Client: The target is a DUF2171 domain-containing protein from Haloprofundus: MASQLSEDDVDKPVYDDDGNEVGTVDEVTDEGFYLRFGEGVQVTWSGADEERYPIGSGSVADVTADRVTLEGDFEG

The starting binder is a nanobody, numbered sequentially like the target: QVQLQESGGGLVQAGGSLRLSCAASGRTDSIYLMGWYRQAPGKEREFVATINSGGNTVYADSVKGRFTISRDNAKNTVYLQMNSLKPEDTAVYYCAAKLNGFRGIMYTREDAYDYWGQGTQVTVSS

Computed backbone of the complex, before any changes:
Amino acid sequence: MASQLSEDDVDKPVYDDDGNEVGTVDEVTDEGFYLRFGEGVQVTWSGADEERYPIGSGSVADVTADRVTLEGDFEG
Amino acid sequence: QVQLQESGGGLVQAGGSLRLSCAASGRTDSIYLMGWYRQAPGKEREFVATINSGGNTVYADSVKGRFTISRDNAKNTVYLQMNSLKPEDTAVYYCAAKLNGFRGIMYTREDAYDYWGQGTQVTVSS
Repeated sequence: MASQLSEDDVDKPVYDDDGNEVGTVDEVTDEGFYLRFGEGVQVTWSGADEERYPIGSGSVADVTADRVTLEGDFEG
Repeated sequence: QVQLQESGGGLVQAGGSLRLSCAASGRTDSIYLMGWYRQAPGKEREFVATINSGGNTVYADSVKGRFTISRDNAKNTVYLQMNSLKPEDTAVYYCAAKLNGFRGIMYTREDAYDYWGQGTQVTVSS
């Protein structure tokens, strides 16, 4: 299990693999987390609402003290 | 290096229409987002519309229903069809591009865009 989030990661910034901030961790779940979208970010992902989207643990490339990074080939 | 060249600006009466074009040249094989921003005199540059390589679009609230962005990937060209123009639409319109795909993430903030055109003036008279 490479990249796991915990409740301590709530509010941590989330980045794509190109260094662009996408949003923050809103809520950690058993299967991953809810991403709250940042300013100037919208997505084309099916089922996305205007504020947040569930991200599965398999789409997380890395979790550090400072950030969560999404996989480079993330499909939504 | 990507170069962007806007065209199609001009003077038009309120209620009229214009179609802007932006042609990309250079290393265009990885352009993911192409979009339009505008800057009126004395104001900050603002987002108008953007389109990704798959044809998905995002619009600013102020132009929804009046403007349509479209893209011809074979020609590396983006278009902005502007209908029902208002004096408030008067601005220099800039084309912007972001390289590399981001799997359905579409940025409306301008600092995400890597390349910018020179701008084309749109003037809407009443």

Consultant: All the structures and binding outcomes here are computed predictions, and none comes from an assay.

Client: Is the nanobody a worse binder after changing tyrosine 107 to phenylalanine, in its CDR3 loop?

Consultant: No, it is predicted to bind about the same. Removing the hydroxyl costs a hydrogen bond to the target's Asp16, but the ring still rests against target Asn20 and Val41 and adds Val22, which may compensate. The starting design stays as the reference, the best so far, on which each new design is built.

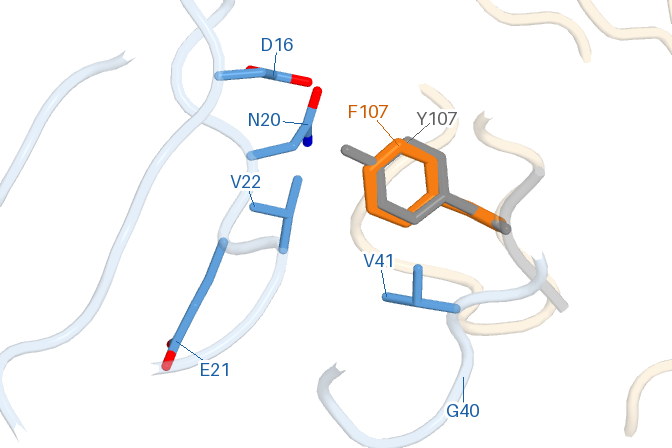
Tyrosine 107 to phenylalanine, with the old side chain gray, the new one orange, and target residues including Asp16, Val22 and Val41 blue. Dashes in these pictures mark polar contacts in a single prediction; some don't hold up in repeat predictions, and the text doesn't count them.

Client: Summarise the effect of arginine 103 to tyrosine with threonine 108 to glutamine, both in CDR3.

Consultant: Reduced predicted binding. In the reference, Arg103 has a backbone hydrogen bond to target Trp45 and lies against Asp73, while Thr108 pairs backbones with target Gly40. The variant has no reliable pose, so contacts cannot say which substitution hurts.

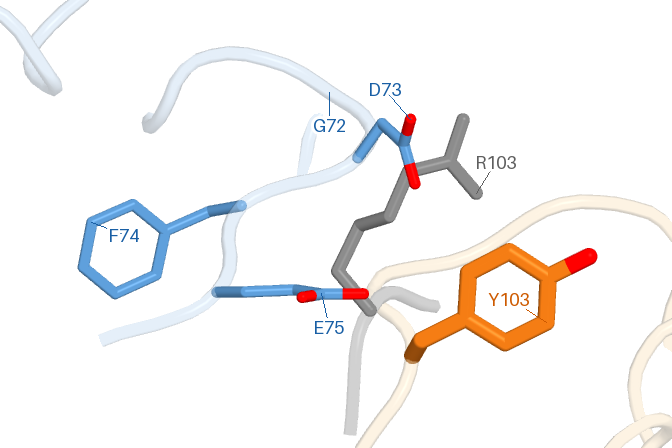
Arginine 103 to tyrosine, beside target Asp73, Phe74 and Glu75.

Client: How is binding affected by lysine 98 to leucine with tyrosine 107 to threonine, also in CDR3?

Consultant: Negatively, in the prediction. Leucine cannot form Lys98's salt bridge with target Asp18, and threonine is probably too short to replace the ring against target Asn20 and Val41. Either loss could matter, and the binder's new placement is uncertain.

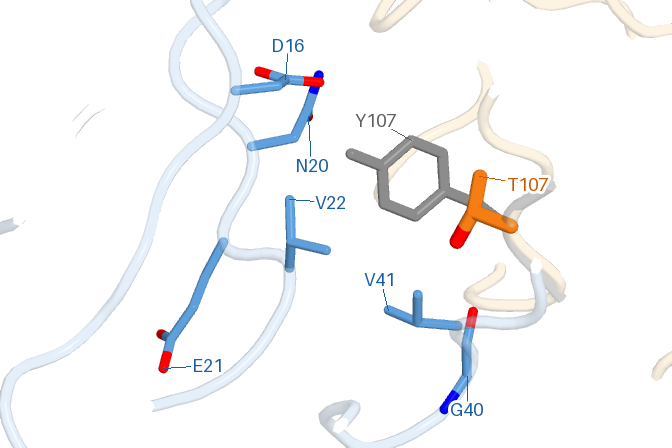
Tyrosine 107 to threonine, laid onto the reference pose near target Asp16, Asn20 and Val41.

Client: What happens if we go with valine 58 to alanine, in CDR2, and lysine 98 to threonine?

Consultant: Predicted binding gets weaker, with no dependable pose. Alanine shortens a side chain that meets target Gln42, and threonine removes the charge facing target Asp18. Both designs lacking Lys98 suffer, which suggests its salt bridge matters, though neither isolates it.

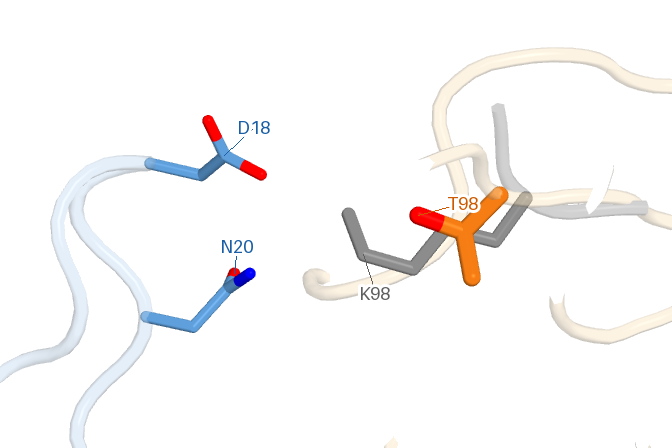
Lysine 98 to threonine, beside target Asp18 and Asn20.

Client: Is binding worse after phenylalanine 102 to isoleucine and isoleucine 105 to valine, in CDR3?

Consultant: No, it is predicted to be better. Phe102 lies against target Asp16, whereas Ile102 also reaches Leu70 and Phe74, so its branched side chain may fit that hydrophobic patch better. Val105 keeps the contacts with target Val22 and Trp45, while binder Arg103 and Met106 lose theirs with target Asp73 and Thr44, respectively. Neither substitution can take sole credit, and both enter the new reference.

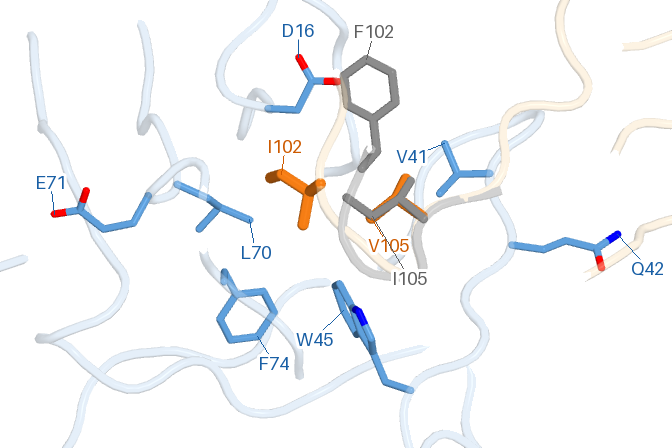
Phenylalanine 102 to isoleucine and isoleucine 105 to valine, with target Asp16, Trp45, Leu70 and Phe74.

Client: Sum up threonine 108 to alanine with arginine 109 to serine, further along CDR3.

Consultant: Greatly reduced predicted binding. In the reference, Thr108 hydrogen-bonds to target Gly40, and Arg109 to the backbone of target Glu21 and Glu39. Serine probably cannot span that distance, though the variant has no trustworthy pose to check.

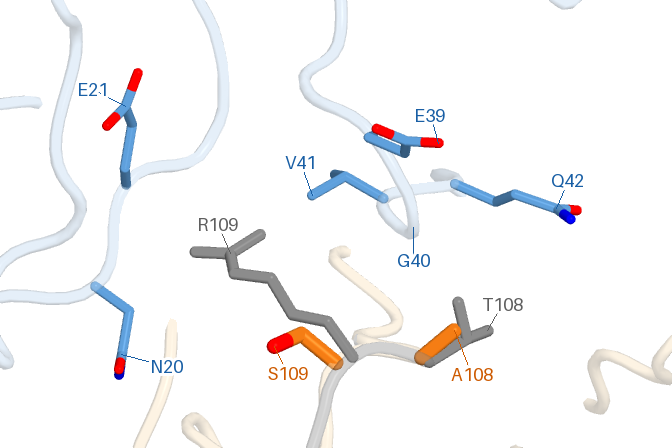
Threonine 108 to alanine and arginine 109 to serine, near target Glu21, Glu39 and Gly40.

Client: How do glycine 101 to arginine and arginine 109 to tryptophan, both in CDR3, affect binding?

Consultant: Very negatively, by prediction, and the pose is unresolved. Gly101 only grazes target Asp16, Asp17 and Gly72, but arginine might crowd that spot. Tryptophan lacks Arg109's flexible reach and array of hydrogen-bond donors, so losing the bonds to the target's backbone is again a plausible cause.

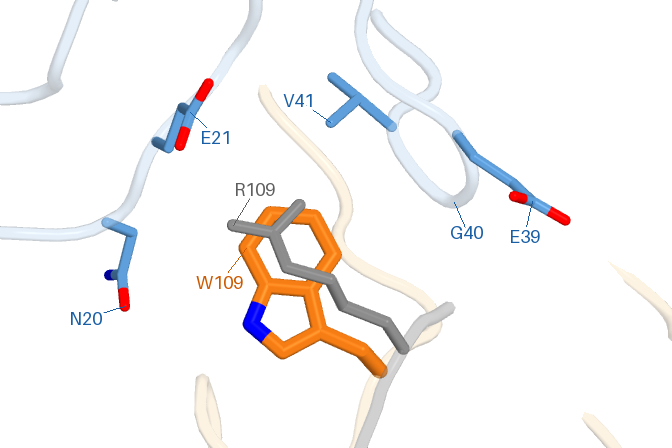
Arginine 109 to tryptophan, near target Glu21 and Glu39.

Client: What happens with alanine 112 to leucine and aspartate 114 to tyrosine, late in CDR3?

Consultant: Binding is expected to weaken. Leu112 makes fuller contact with target Asn20, Tyr114 removes a negative charge near target Asp18 without finding a steady partner, and binder Asn100 gains hydrogen bonds to target Asp17 and Asp18. However, binder Lys98 and Arg103 lose their bonds to target Asn20 and Trp45, and Ile102 trades target Asp16 for Tyr53. The losses apparently outweigh the gains.

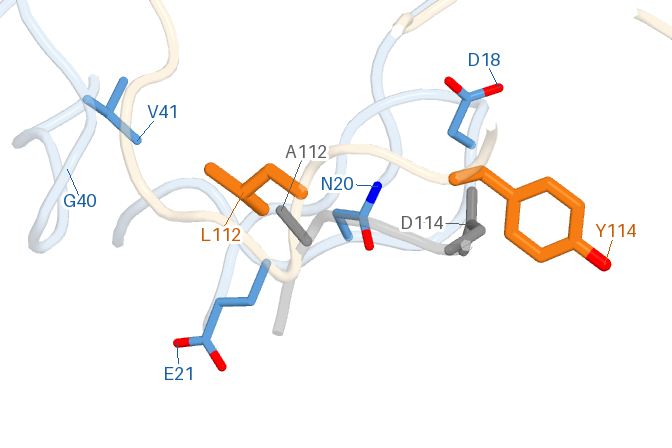
Alanine 112 to leucine and aspartate 114 to tyrosine, near target Asp18 and Asn20.

Client: Is the binder worse after asparagine 100 to arginine and methionine 106 to glutamate, in CDR3?

Consultant: Yes, it is predicted to bind far worse. In the reference, Asn100 touches target Asp18, and Met106 pairs backbones with the target strand at Gln42. Glutamate may be unwelcome on so acidic a target, but without a credible pose the cause stays open.

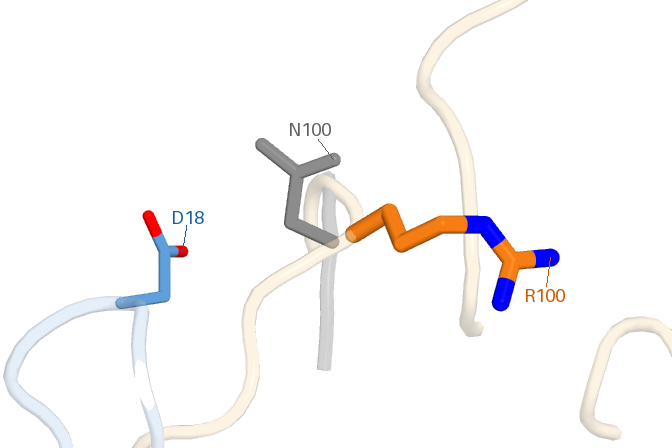
Asparagine 100 to arginine, laid onto the reference pose beside target Asp18.

Client: Summarise the consequence of arginine 103 to serine with valine 105 back to isoleucine.

Consultant: Enhanced predicted binding, and both substitutions join the reference. Ser103 gives up arginine's contact with target Glu75 but keeps the backbone hydrogen bond to Trp45, suggesting a long side chain is unnecessary here. Ile105 meets target Val22 and Trp45 as valine does, perhaps more snugly, and binder Ile102 adds target Gly72.

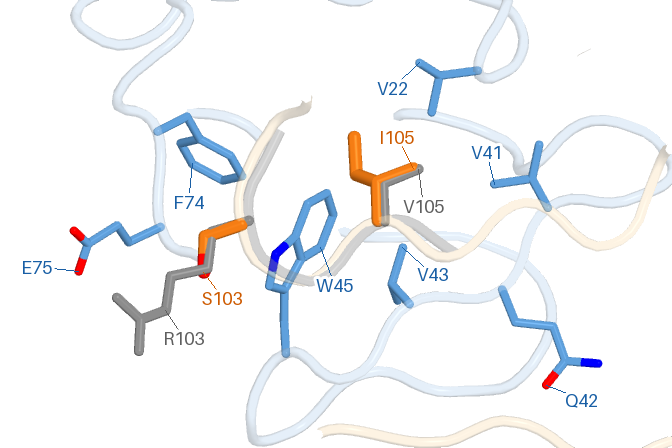
Valine 105 to isoleucine and arginine 103 to serine, with target Val22, Trp45 and Glu75.

Client: How is binding affected by leucine 99 to proline, early in CDR3?

Consultant: Positively, in the prediction, so Pro99 is carried forward. Contacts don't explain it: leucine only brushes target Asp18, and proline has no lasting target contact. Its ring restricts the backbone and may help hold the loop in its binding shape.

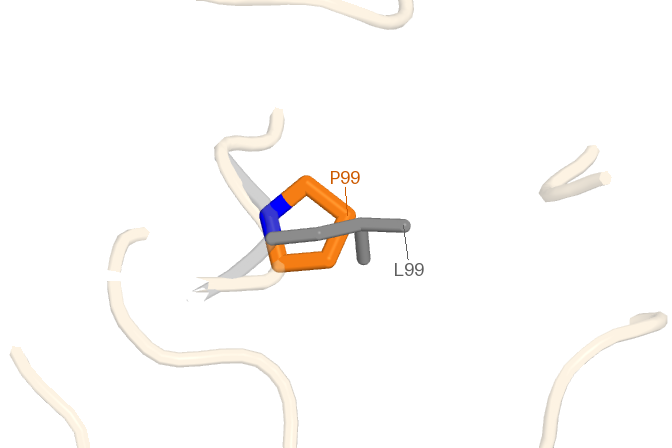
Leucine 99 to proline, with no target residue close enough to be drawn.

Client: What if we go with tyrosine 107 to leucine and alanine 112 to proline?

Consultant: Predicted binding gets much weaker, with no settled pose. Leucine lacks both the aromatic ring and the hydroxyl that bonds to target Asp16. Proline might also distort the loop where Ala112 skims target Asn20.

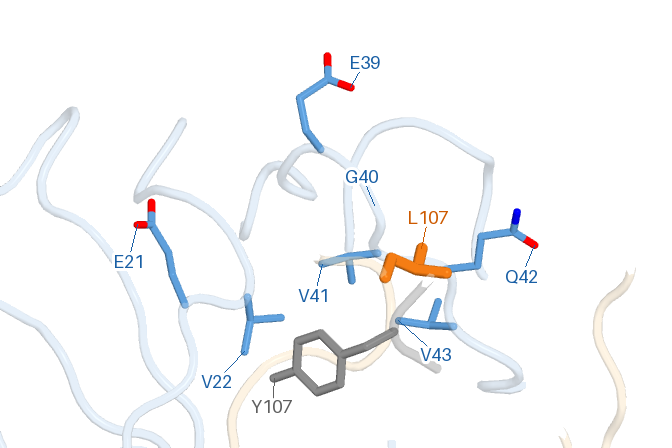
Tyrosine 107 to leucine, laid onto the reference pose near target Val22 and Val41.

Client: Is it a worse binder after isoleucine 102 to histidine and glycine 104 to phenylalanine, in CDR3?

Consultant: Yes, it is computed to be far worse. Histidine brings polarity to the patch at target Leu70 and Phe74, and phenylalanine adds bulk where Gly104's backbone bonds to target Thr44. Either could spoil the fit, but the variant cannot be placed reliably.

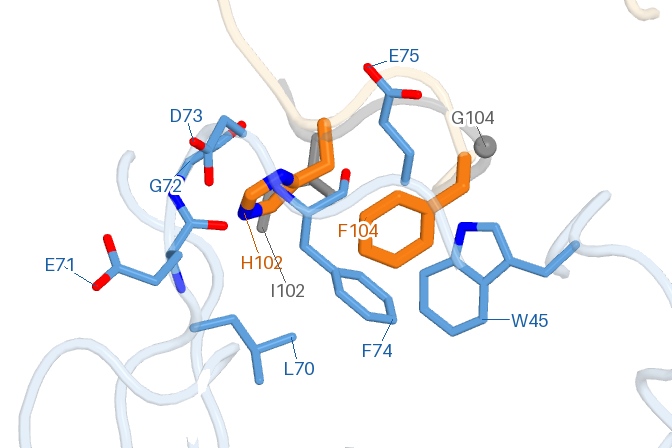
Glycine 104 to phenylalanine and isoleucine 102 to histidine, laid onto the reference pose near target Trp45, Leu70 and Phe74.

Client: Sum up threonine 108 to tyrosine.

Consultant: Essentially unaltered predicted binding, so the reference keeps threonine. Tyr108 retains the backbone pairing with target Gly40, loses the side-chain hydrogen bond to it, and adds contact with Val41. Binder Met106 gains contact with target Gln42, and Tyr107 a bond to target Asn20's backbone. Such gains may offset the lost bond.

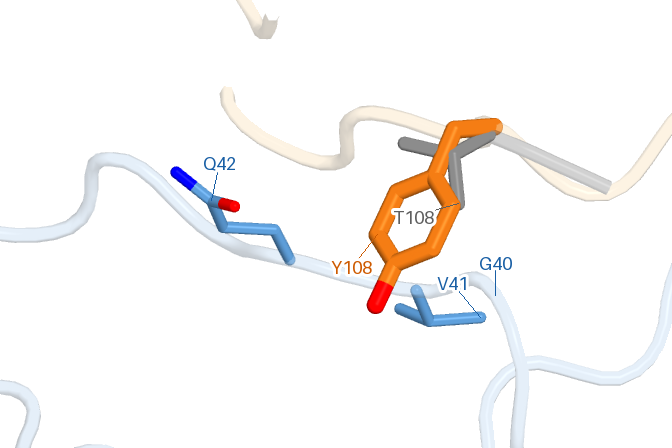
Threonine 108 to tyrosine, beside target Gly40, Val41 and Gln42.

Client: How does binding respond to isoleucine 105 to valine with tyrosine 107 to phenylalanine?

Consultant: Negatively, as modelled. Val105 keeps target Trp45 but loses Val22. Phe107 picks up that valine but cannot bond to target Asp16, and binder Ile102 loses target Gly72. Each substitution appears in an earlier design without evident harm, so their cost seems to depend on each other or on the surrounding loop.

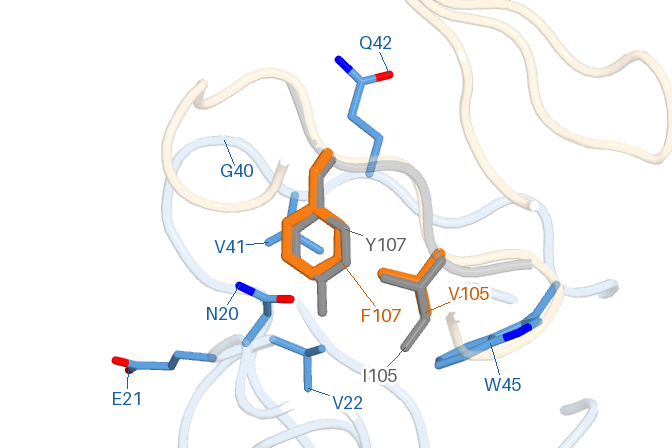
Tyrosine 107 to phenylalanine and isoleucine 105 to valine, with target Val22, Val41 and Trp45.

Client: What happens with isoleucine 102 to glutamate and aspartate 111 to threonine, in CDR3?

Consultant: Predicted binding gets far weaker. Glu102 loses target Leu70 and sits near the target's Asp73 and Glu75, where like charges probably repel. Binder Lys98, Ser103 and Gly104 also lose hydrogen bonds. Residue 111 only grazes target Asn20 either way, so glutamate is the likelier cause, though it isn't isolated.

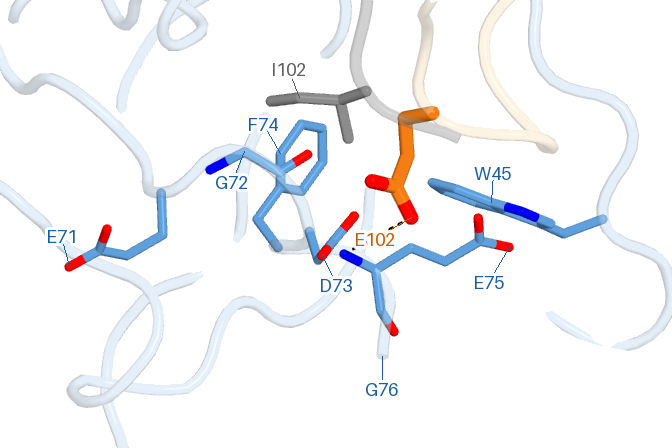
Isoleucine 102 to glutamate, near target Asp73, Phe74 and Glu75.

Client: Is binding worse after asparagine 100 to glycine and glycine 104 to lysine?

Consultant: Yes, it is expected to be much worse. Residue 100 merely shifts a faint contact from target Asp18 to Asp17. Lys104 keeps the backbone bonds to target Thr44 and leans on Trp45, while binder Ser103 and Ile105 both lose that tryptophan. Lysine may displace them, and new hydrogen bonds to target Asp17 and Asp73 apparently don't compensate. Gly100 could also loosen the loop.

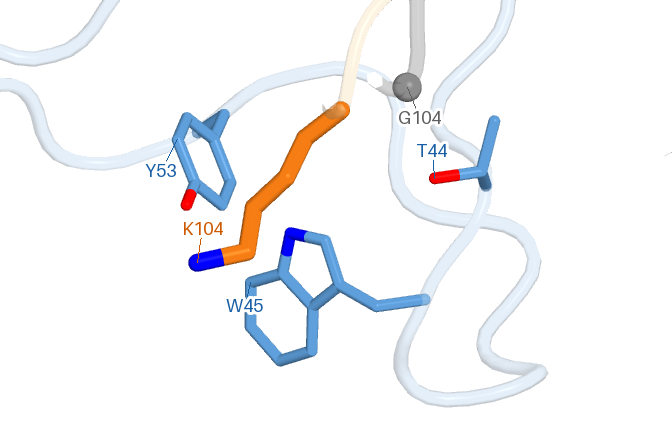
Glycine 104 to lysine, beside target Thr44, Trp45 and Tyr53.

Client: Summarise the effect of alanine 112 to tyrosine.

Consultant: Sharply reduced predicted binding. Tyr112 gains contact with target Asn20 and Val41 and bonds to the backbone of Glu21. Yet binder Lys98 and Tyr107 both lose target Asn20, and Ile102 loses target Gly72. The large ring seems to make its contacts at its neighbours' expense.

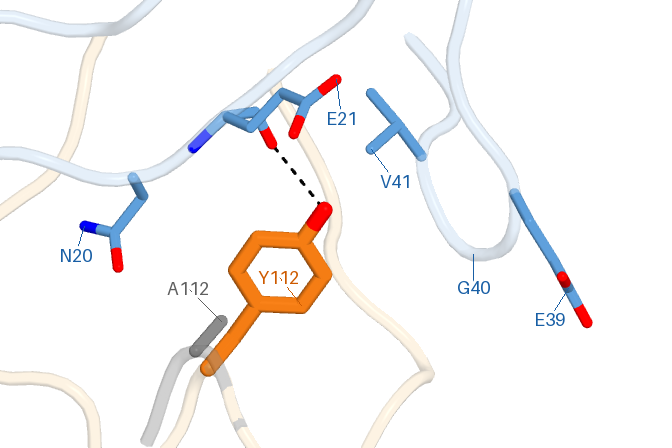
Alanine 112 to tyrosine, near target Asn20, Glu21 and Val41.

Client: How is binding affected by tyrosine 107 to arginine?

Consultant: Negatively, in the prediction. Arg107 forms a salt bridge with target Asp16, bonds to Glu21's backbone and keeps Val41, but loses Asn20. Binder Arg109 exchanges its bonds to the backbone of target Glu21 and Glu39 for a salt bridge with Glu39. The new charge pairs may be worth less than the ring and bonds they replace.

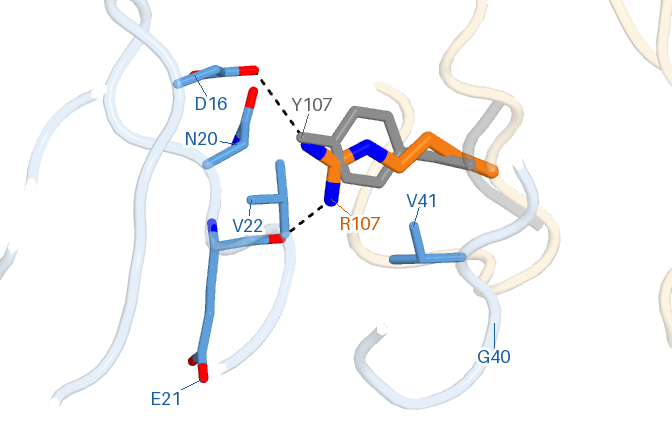
Tyrosine 107 to arginine, near target Asp16, Glu21 and Val41.

Client: Which design comes out best overall?

Consultant: The one carrying leucine 99 to proline, phenylalanine 102 to isoleucine and arginine 103 to serine, predicted to bind far better than the start: QVQLQESGGGLVQAGGSLRLSCAASGRTDSIYLMGWYRQAPGKEREFVATINSGGNTVYADSVKGRFTISRDNAKNTVYLQMNSLKPEDTAVYYCAAKPNGISGIMYTREDAYDYWGQGTQVTVSS

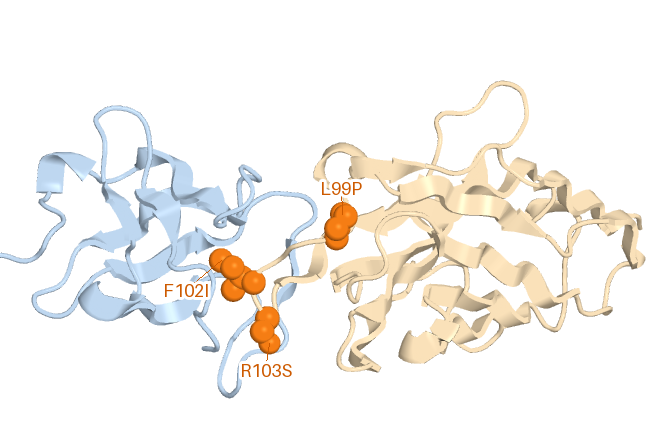
The whole final complex, with the target pale blue, the binder pale orange and side chains that differ from the start as orange spheres.

Client: What does this target want from a binder?

Consultant: The predictions favor a CDR3 whose Gly104, Met106 and Thr108 pair backbones with target Thr44, Gln42 and Gly40, supported by CDR2's Asn56 and Val58. They favor branched hydrophobic side chains at binder 102, against target Leu70 and Phe74, and at 105, against target Val22 and Trp45, along with proline at 99 and a small serine at 103. The binder's likely polar anchors are Lys98 facing target Asp16 and Asp18, aromatic Tyr107 bonding to target Asp16, and Arg109 reaching the target's backbone.

Binder position 108 tolerates tyrosine, but the predictions disfavor bulk at 104 or 112, polar residues at 102, nonaromatic residues at 107, and replacing Lys98 or Arg109, although much of that evidence comes from paired substitutions. New contacts appear not to pay when they displace the existing ones.